Side-chain replacements in a minibinder against a DUF1828 protein

The target was a DUF1828 domain-containing protein from Agrilactobacillus fermenti, represented by this sequence: MKTVTNRRNSLGRLQHEYQKVDPQMFAFDVDTAICTLRSHQTIYLSLSGRRASLTDAGYTLSSFEYSMFDETQKQLLTEVLNQTGVEMDPDYEFHKDTQLDEIDQELENMAIVIRMVKQIQYHNDH

The starting design was a minibinder of 64 residues: ELELPKYTKIIHLSTNKDEDGRPFLTLLISDPDDDSGEYKYALDIYMDGDDMYARKYTREEFEQ

Folding the sequences together gives this model.
């Protein structure tokens, strides 16, 4: 993660320059490169109050691909989910509800899970 | 008046706090069709209940 905000001078304090906007979903590509393989995954962000919701919309892992994981690979996925707190639903969507001030931390957690999944997929595909 | 596209493409996100400890997001935004990896503008986002407030910076303003 880059800290481009370190380049902002005093402009971030001008509260009277803020305008009300319609709520929306944000989409961005998270770097999920493994070793020398370039890889990106779109993550969707929704904001509500002081809460945020992050999801890969199920684009990382299909049920067919998960069925091809061996027991060690499924256990590795379970361990990384437990360590990061990222949730996987029955349709293999990776998601996390979080607070506004923790979004960048939770995005990194999502990236860790997705990189593990992509490493397993790459191994299984050679 | 500030209008955001429906699906804003973010190339960078950071969480920050202002001097009063209030959280806000800084987003670096590119055009949806732009694969260059360069941002076109930045947004600072505050939430107040269900209301979203934003300030837009040109790339020049943000990097000064």
């Amino acid at each position: 993660m880059k800290t481009v905000t370190n380049r902002r001078n005093s402009l971030g304090r001008l509260q009277h320059e803020y305008q009300k906007v319609d709520p929306q979903m944000f989409a961005f590509d998270v770097d999920t490169a493994i070793c020398t393989l370039r890889s990106h995954q779109t993550i969707y962000l929704s904001l509500s109050g002081r809460r945020a919701s992050l999801t890969d919309a199920g684009y990382t892992l299909s049920s067919f691909e998960y069925s091809m994981f061996d027991e060690t690979q499924k256990q590795l996925l379970t361990e990384v989910l437990n360590q990061t707190g990222v949730e996987m639903d029955p349709d293999y969507e990776f998601h996390k509800d979080t607070q506004l001030d923790e979004i960048d931390q939770e995005l990194e957690n999502m990236a860790i899970v997705i990189r593990m999944v992509k490493q397993i997929q790459y191994h299984n595909d050679h | 008046e500030l209008e955001l596209p429906k699906y804003t493409k973010i190339i960078h996100l950071s969480t920050n706090k202002d001097e009063d400890g209030r959280p806000f997001l800084t987003l670096l935004i590119s055009d949806p069709d732009d694969d260059s990896g360069e941002y076109k503008y930045a947004l600072d986002i505050y939430m107040d209940g269900d209301d979203m407030y934003a300030r837009k910076y040109t790339r020049e303003e943000f990097e000064q």

The site combined exposed backbone with nonpolar side chains. In the starting model, the binder's fourth strand formed backbone hydrogen bonds with target Gln19 and Val21, while binder Thr8 and Ile10 paired with target Ala27. Binder side chains covered target Phe26, Leu47, Leu100 and Ile103, and salt bridges reached target Glu17 and Lys20. All structures and binding outcomes described here were computed rather than measured.

Under Y53N, the predicted interface became far weaker than that of the starting design, which remained the running best. Binder Tyr53, on the fourth strand, had rested against target Gln19 and Lys20; with asparagine, the binder could not be placed reliably. Asparagine offers less nonpolar surface and suits strands poorly, which may have unsettled the pairing.

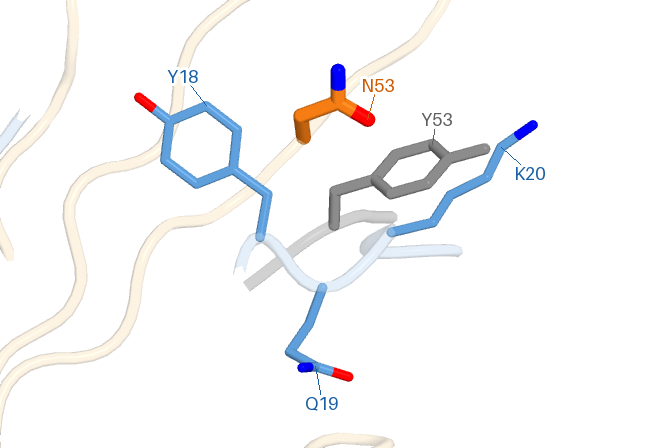
Y53N beside target Tyr18, Gln19 and Lys20, with the old side chain gray, the new one orange and target residues blue. The close-ups each come from a single predicted structure, whose polar contacts are dashed; the discussion ignores those that don't recur across predictions.

The next design combined E19K and Q64F, which tended to leave predicted binding alone. Neither binder loop position held a steady target contact before or after, consistent with the lack of effect. Neither replacement was kept.

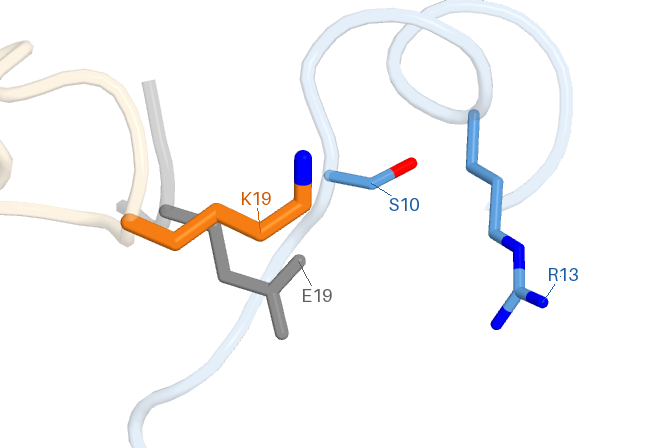
E19K with target Ser10 and Arg13.

As a result of Y53K and R55Y, predicted affinity decreased sharply, and the pair was discarded. On the fourth strand, binder Arg55 had lain against target Leu14 and Tyr18 and formed a salt bridge with Glu17. Tyrosine could not supply that charge, and the ring at position 53 was gone too. No dependable complex emerged to show which loss mattered.

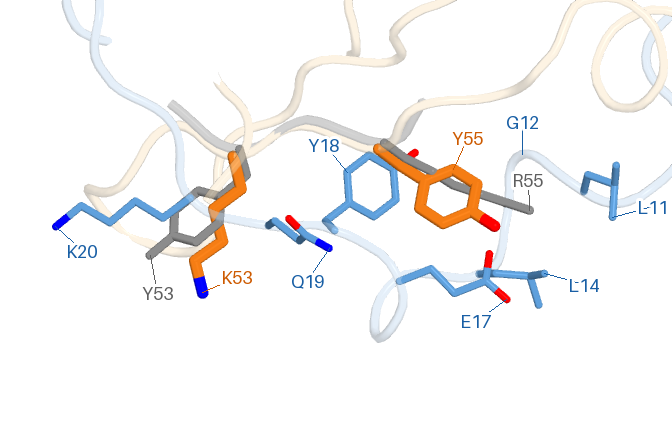
Y53K and R55Y laid onto the earlier design's pose, with target Leu14, Glu17, Tyr18, Gln19 and Lys20.

The modelled interface after M52F and Y53V was more stable, and this design became the running best. Binder Met52, on the fourth strand, had touched target Val21, Pro23, Phe26 and Leu47. Phe52 kept the Val21 and Leu47 contacts and the backbone bond to Val21, but exchanged the others for target Gly49, Arg50, Arg51, Ala52 and Leu100. Binder Val53 retained target Gln19 and Lys20 and added Tyr18. The binder shifted, bringing its Leu43 onto target Phe26 and its Ile45 onto target Leu47. The ring plausibly filled a pocket while valine supported the strand, although neither replacement was tested alone.

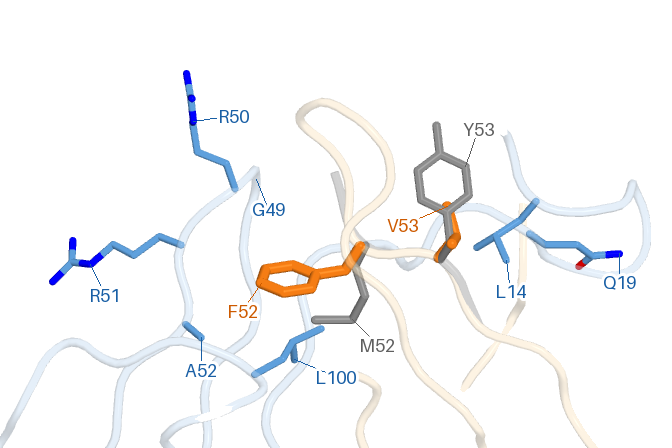
M52F and Y53V, with the old binder laid onto the new pose, near target Gln19, Gly49 to Ala52 and Leu100.

Under N16H, the predicted interface became stronger, and the replacement was carried forward. Neither residue at this first-strand position touched the target steadily. Nearby, binder Asp18 gained contacts with target Asn9 and Ser10 and a hydrogen bond to the Leu11 backbone, while binder Thr15 lost target Ile103 and binder Tyr46 lost target Asn6. The benefit therefore appeared indirect.

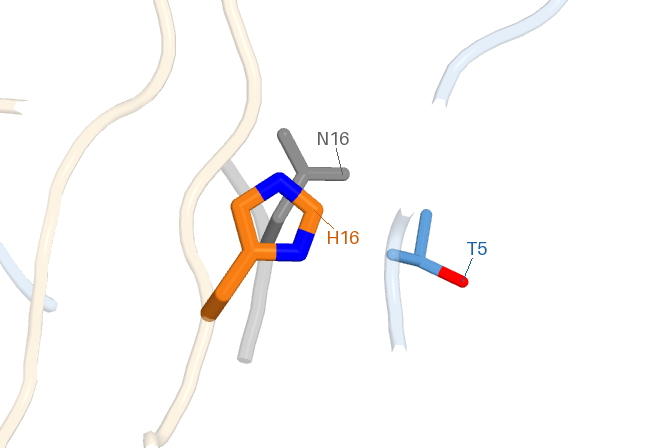
N16H with target Thr5.

The following design carried F52A, which greatly worsened predicted binding and was rejected. A methyl group could hardly fill the space that binder Phe52 had occupied among target Val21, Leu47 and Leu100, a likely reason why no convincing bound arrangement was found.

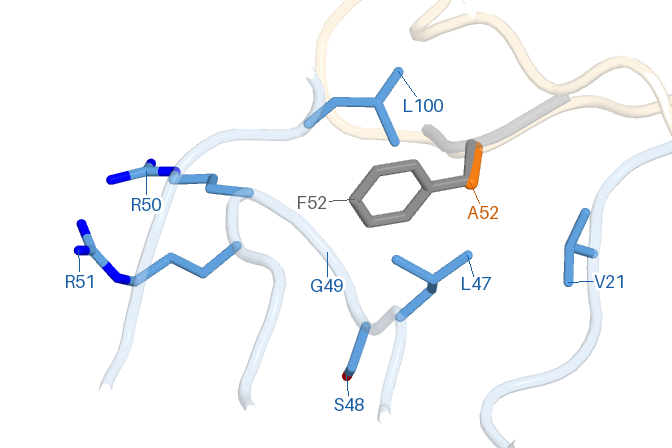
F52A with target Val21, Leu47, Arg50 and Leu100.

With Y46M and Y57H, computed affinity fell steeply, leaving the running best unchanged. Binder Tyr46, on the third strand, had contacted target Asn9, Leu11 and Tyr18, and methionine kept only the latter two. On the fourth strand, binder His57 lost the tyrosine's glancing contacts with target Arg7, Asn9 and Tyr18. Thinner coverage of this region may have been responsible, through either replacement.

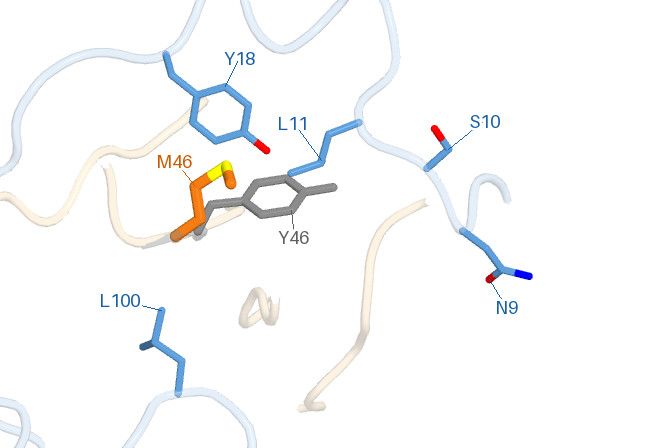
Y46M with target Asn9, Leu11 and Tyr18.

The modelled interface after F52L was far less stable, so phenylalanine stayed. Leucine preserved the nonpolar character of binder position 52 yet, like alanine, gave no reliable complex. This suggested that the pocket beside target Val21 and Leu47 called for the ring's size or flat shape in this version of the binder.

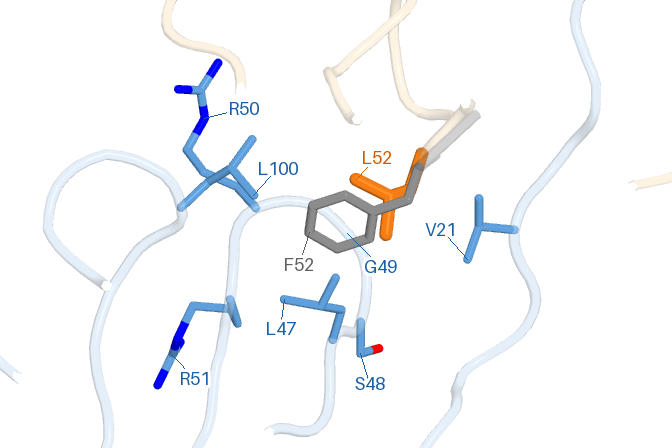
F52L with target Val21, Leu47, Gly49 and Leu100.

Under F52L and F62M together, the predicted interface also became far weaker than the running best, and both were dropped. Binder Phe62, in the helix, had leaned on target Arg7; the variant's contacts could not be established. Since F52L alone had been enough to cause a large loss, little could be concluded about methionine except that it offered no rescue.

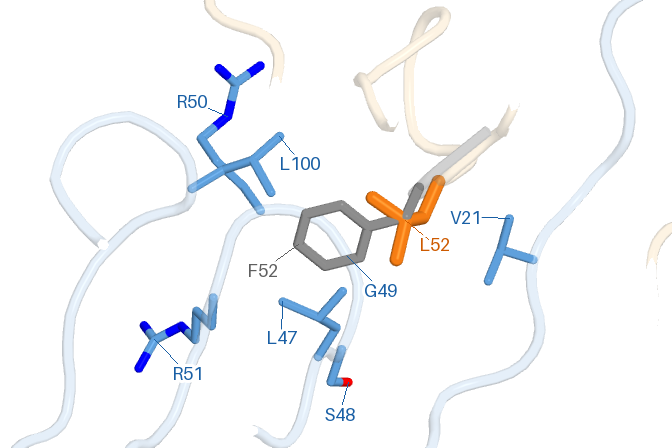
F52L in the paired design, with target Val21, Leu47 and Leu100.

Next came M47F, which worsened predicted binding and was not retained. Both side chains at this third-strand position lay against target Arg50, so the ring found no new partner. Despite gains elsewhere, binder Asp18 lost target Asn9 and Ser10, and binder Glu19 lost its backbone bond to target Asn9. The extra bulk may have disturbed the fit against that loop.

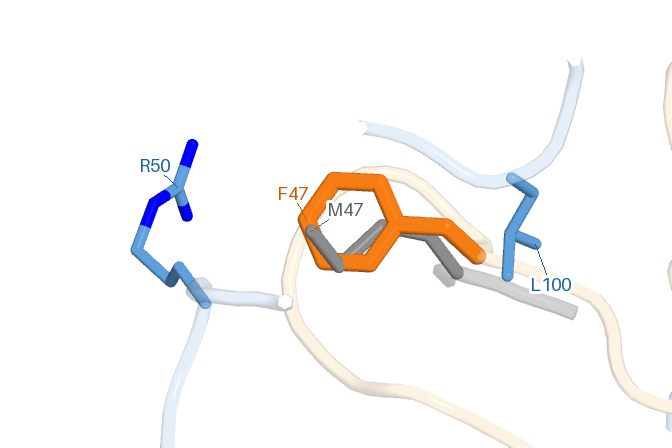
M47F with target Arg50 and Leu100.

As a result of L43F and R55A, expected affinity decreased greatly, and the design was set aside. Binder position 43, on the third strand, still met target Phe26, whereas binder Ala55 kept target Tyr18 but lost the salt bridge to Glu17. The binder shifted, and its Leu2 and Leu4 left target Gln19 and Gln24. Lost charge pairing, crowding by the new ring, or both could have contributed.

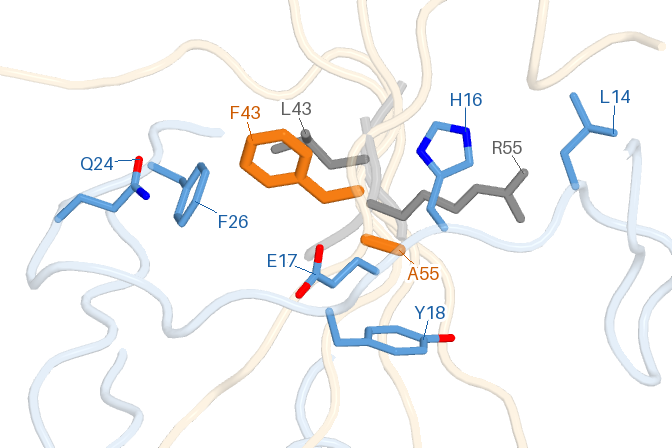
L43F and R55A with target Glu17, Tyr18 and Phe26.

The computed interface after H16T and D18H was much less stable, and neither first-strand replacement was kept. Binder position 16 still had no steady partner. Binder His18 preserved the hydrogen bond to the target Leu11 backbone and rested on that residue, but lacked aspartate's contacts with target Asn9 and Ser10. Binder Thr15 also lost target Asp104. A poorer fit at the loop was plausible, as was loss of the indirect benefit of His16.

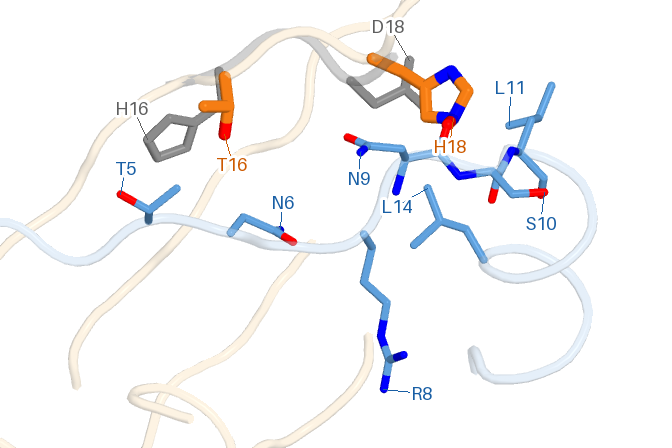
H16T and D18H with target Thr5, Asn9, Ser10 and Leu11.

Under D18E and D44A, the predicted interface became far weaker, and the running best stood. Binder Glu18 kept its charge but merely grazed target Gly12, giving up Asn9, Ser10 and Leu11. On the third strand, binder Ala44 lost aspartate's salt bridge to target Arg7 and hydrogen bond to Asn9. Both replacements thus removed polar links to the same loop, which probably explained the decline.

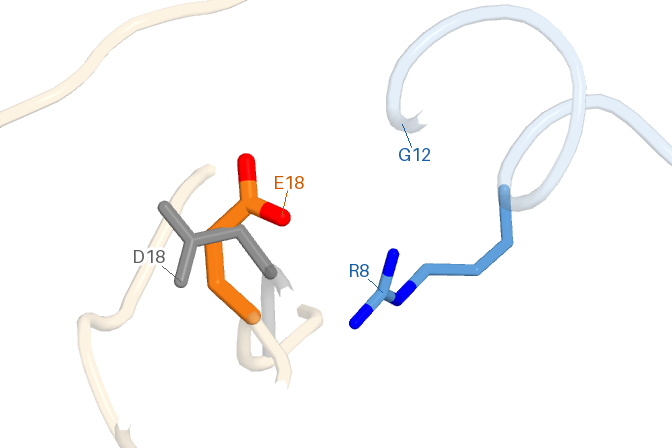
D18E, with the old binder laid onto the new pose, near target Arg8 and Gly12.

Another design introduced I29L, which improved predicted binding and became the running best. Isoleucine and leucine at this second-strand position both touched target Phe26. Binder Glu1 gained a salt bridge to target Lys20, while binder Leu2 and Lys6 lost hydrogen bonds to target Gln19 and Gln24. Leucine's different branching may have suited the aromatic ring, but the contacts gave no clear explanation.

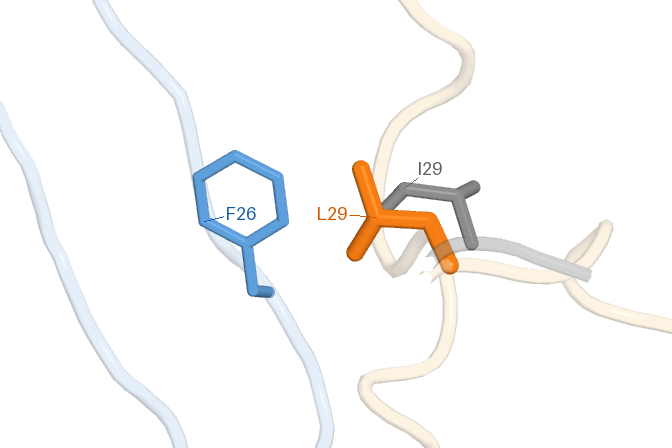
I29L with target Phe26.

Following P23V and L28F, predicted affinity dropped sharply, and both second-strand replacements were discarded. Binder Val23 kept proline's contact with target Asp101 and added Leu100, while binder position 28 had no steady contact in either form. Binder Glu1 lost target Lys20. These changes hardly explained so large a decline, and an effect on the binder's own shape remained possible.

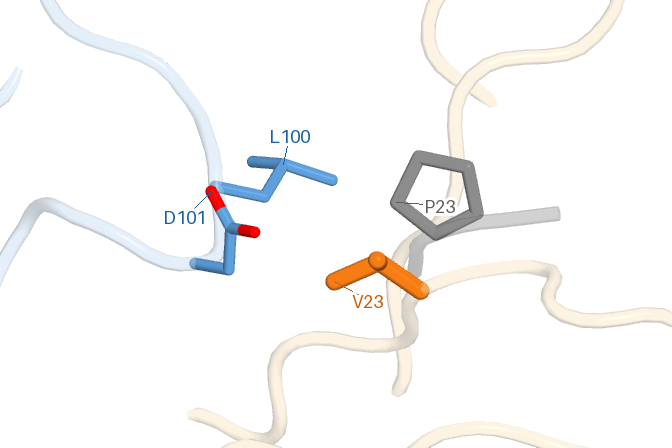
P23V with target Leu100 and Asp101.

The modelled interface after D51S was about as stable as before, and the replacement was not adopted. Binder Ser51, on the fourth strand, still touched target Lys20, but the salt bridges to that lysine from binder Asp51 and Glu1 disappeared. They apparently contributed little, as is common for charge pairs exposed to water.

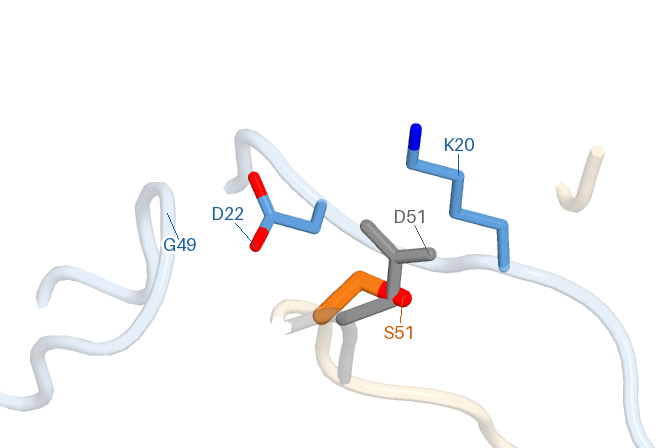
D51S with target Lys20, Asp22 and Gly49.

Under L25I and D44L, the predicted interface became much weaker, and the pair was rejected. Binder Leu25, on the second strand, had covered target Leu100 and Ile103, and binder Asp44 had bonded to target Arg7 and Asn9. The variant could not be positioned with confidence. Leucine's inability to make those polar bonds was one likely cause, though altered branching at position 25 could not be excluded.

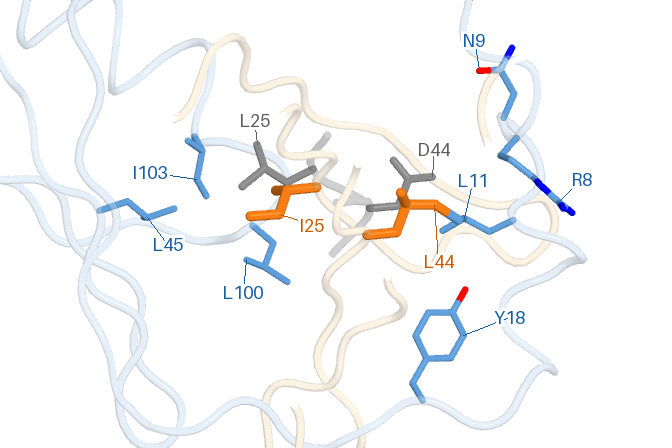
L25I and D44L with target Asn9, Tyr18, Leu100 and Ile103.

A further design joined T15I and F62E, which greatly worsened predicted binding and were not kept. On the first strand, binder Ile15 stayed against target Asp101 and Asp104 but lacked threonine's hydrogen bond to Asp104. Binder Glu62 replaced the ring's packing against target Arg7 with a salt bridge. That new charge pair seemingly did not offset the missing hydroxyl, the missing ring, or both.

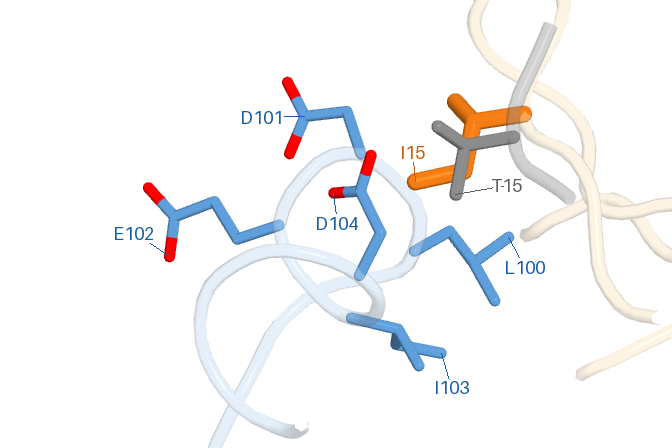
T15I with target Asp101, Ile103 and Asp104.

The best design overall carried N16H, I29L, M52F and Y53V, and was predicted to bind far better than the start, with a confidently modelled interface. Its sequence was: ELELPKYTKIIHLSTHKDEDGRPFLTLLLSDPDDDSGEYKYALDIYMDGDDFVARKYTREEFEQ

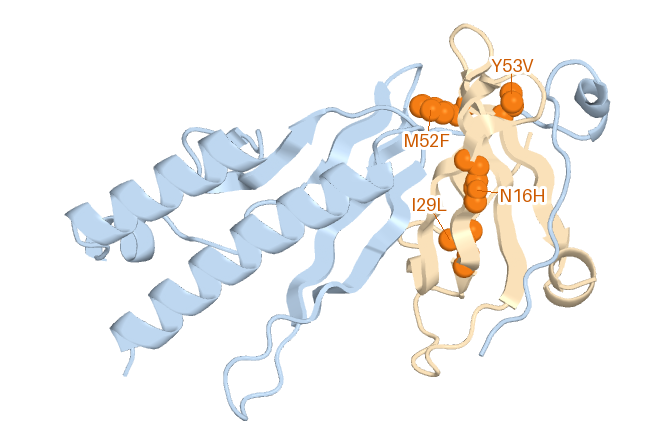
The whole final complex, with the target pale blue, the binder pale orange and side chains that differ from the start as orange spheres.

Taken together, the predictions favored a binder that paired its backbone with target Gln19, Val21 and Ala27 and set phenylalanine at position 52 among target Val21, Leu47 and Leu100. That ring had the most direct support, since alanine and leucine each caused a large predicted loss. Around it, the favored binder had a strand-forming valine at 53, leucine at 29 against target Phe26, methionine rather than phenylalanine at 47, and histidine at 16, apparently acting indirectly.

Less certainly, because the evidence came from paired replacements, the predictions favored keeping binder Asp18, Asp44 and Tyr46 against the target loop from Arg7 to Leu11, binder Arg55 opposite target Glu17, and binder Thr15 bonded to target Asp104. Salt bridges to target Lys20 appeared dispensable. The changes to avoid were a smaller aliphatic side chain at 52, asparagine at 53, and replacements that stripped the polar links to that target loop, Glu17 or Asp104.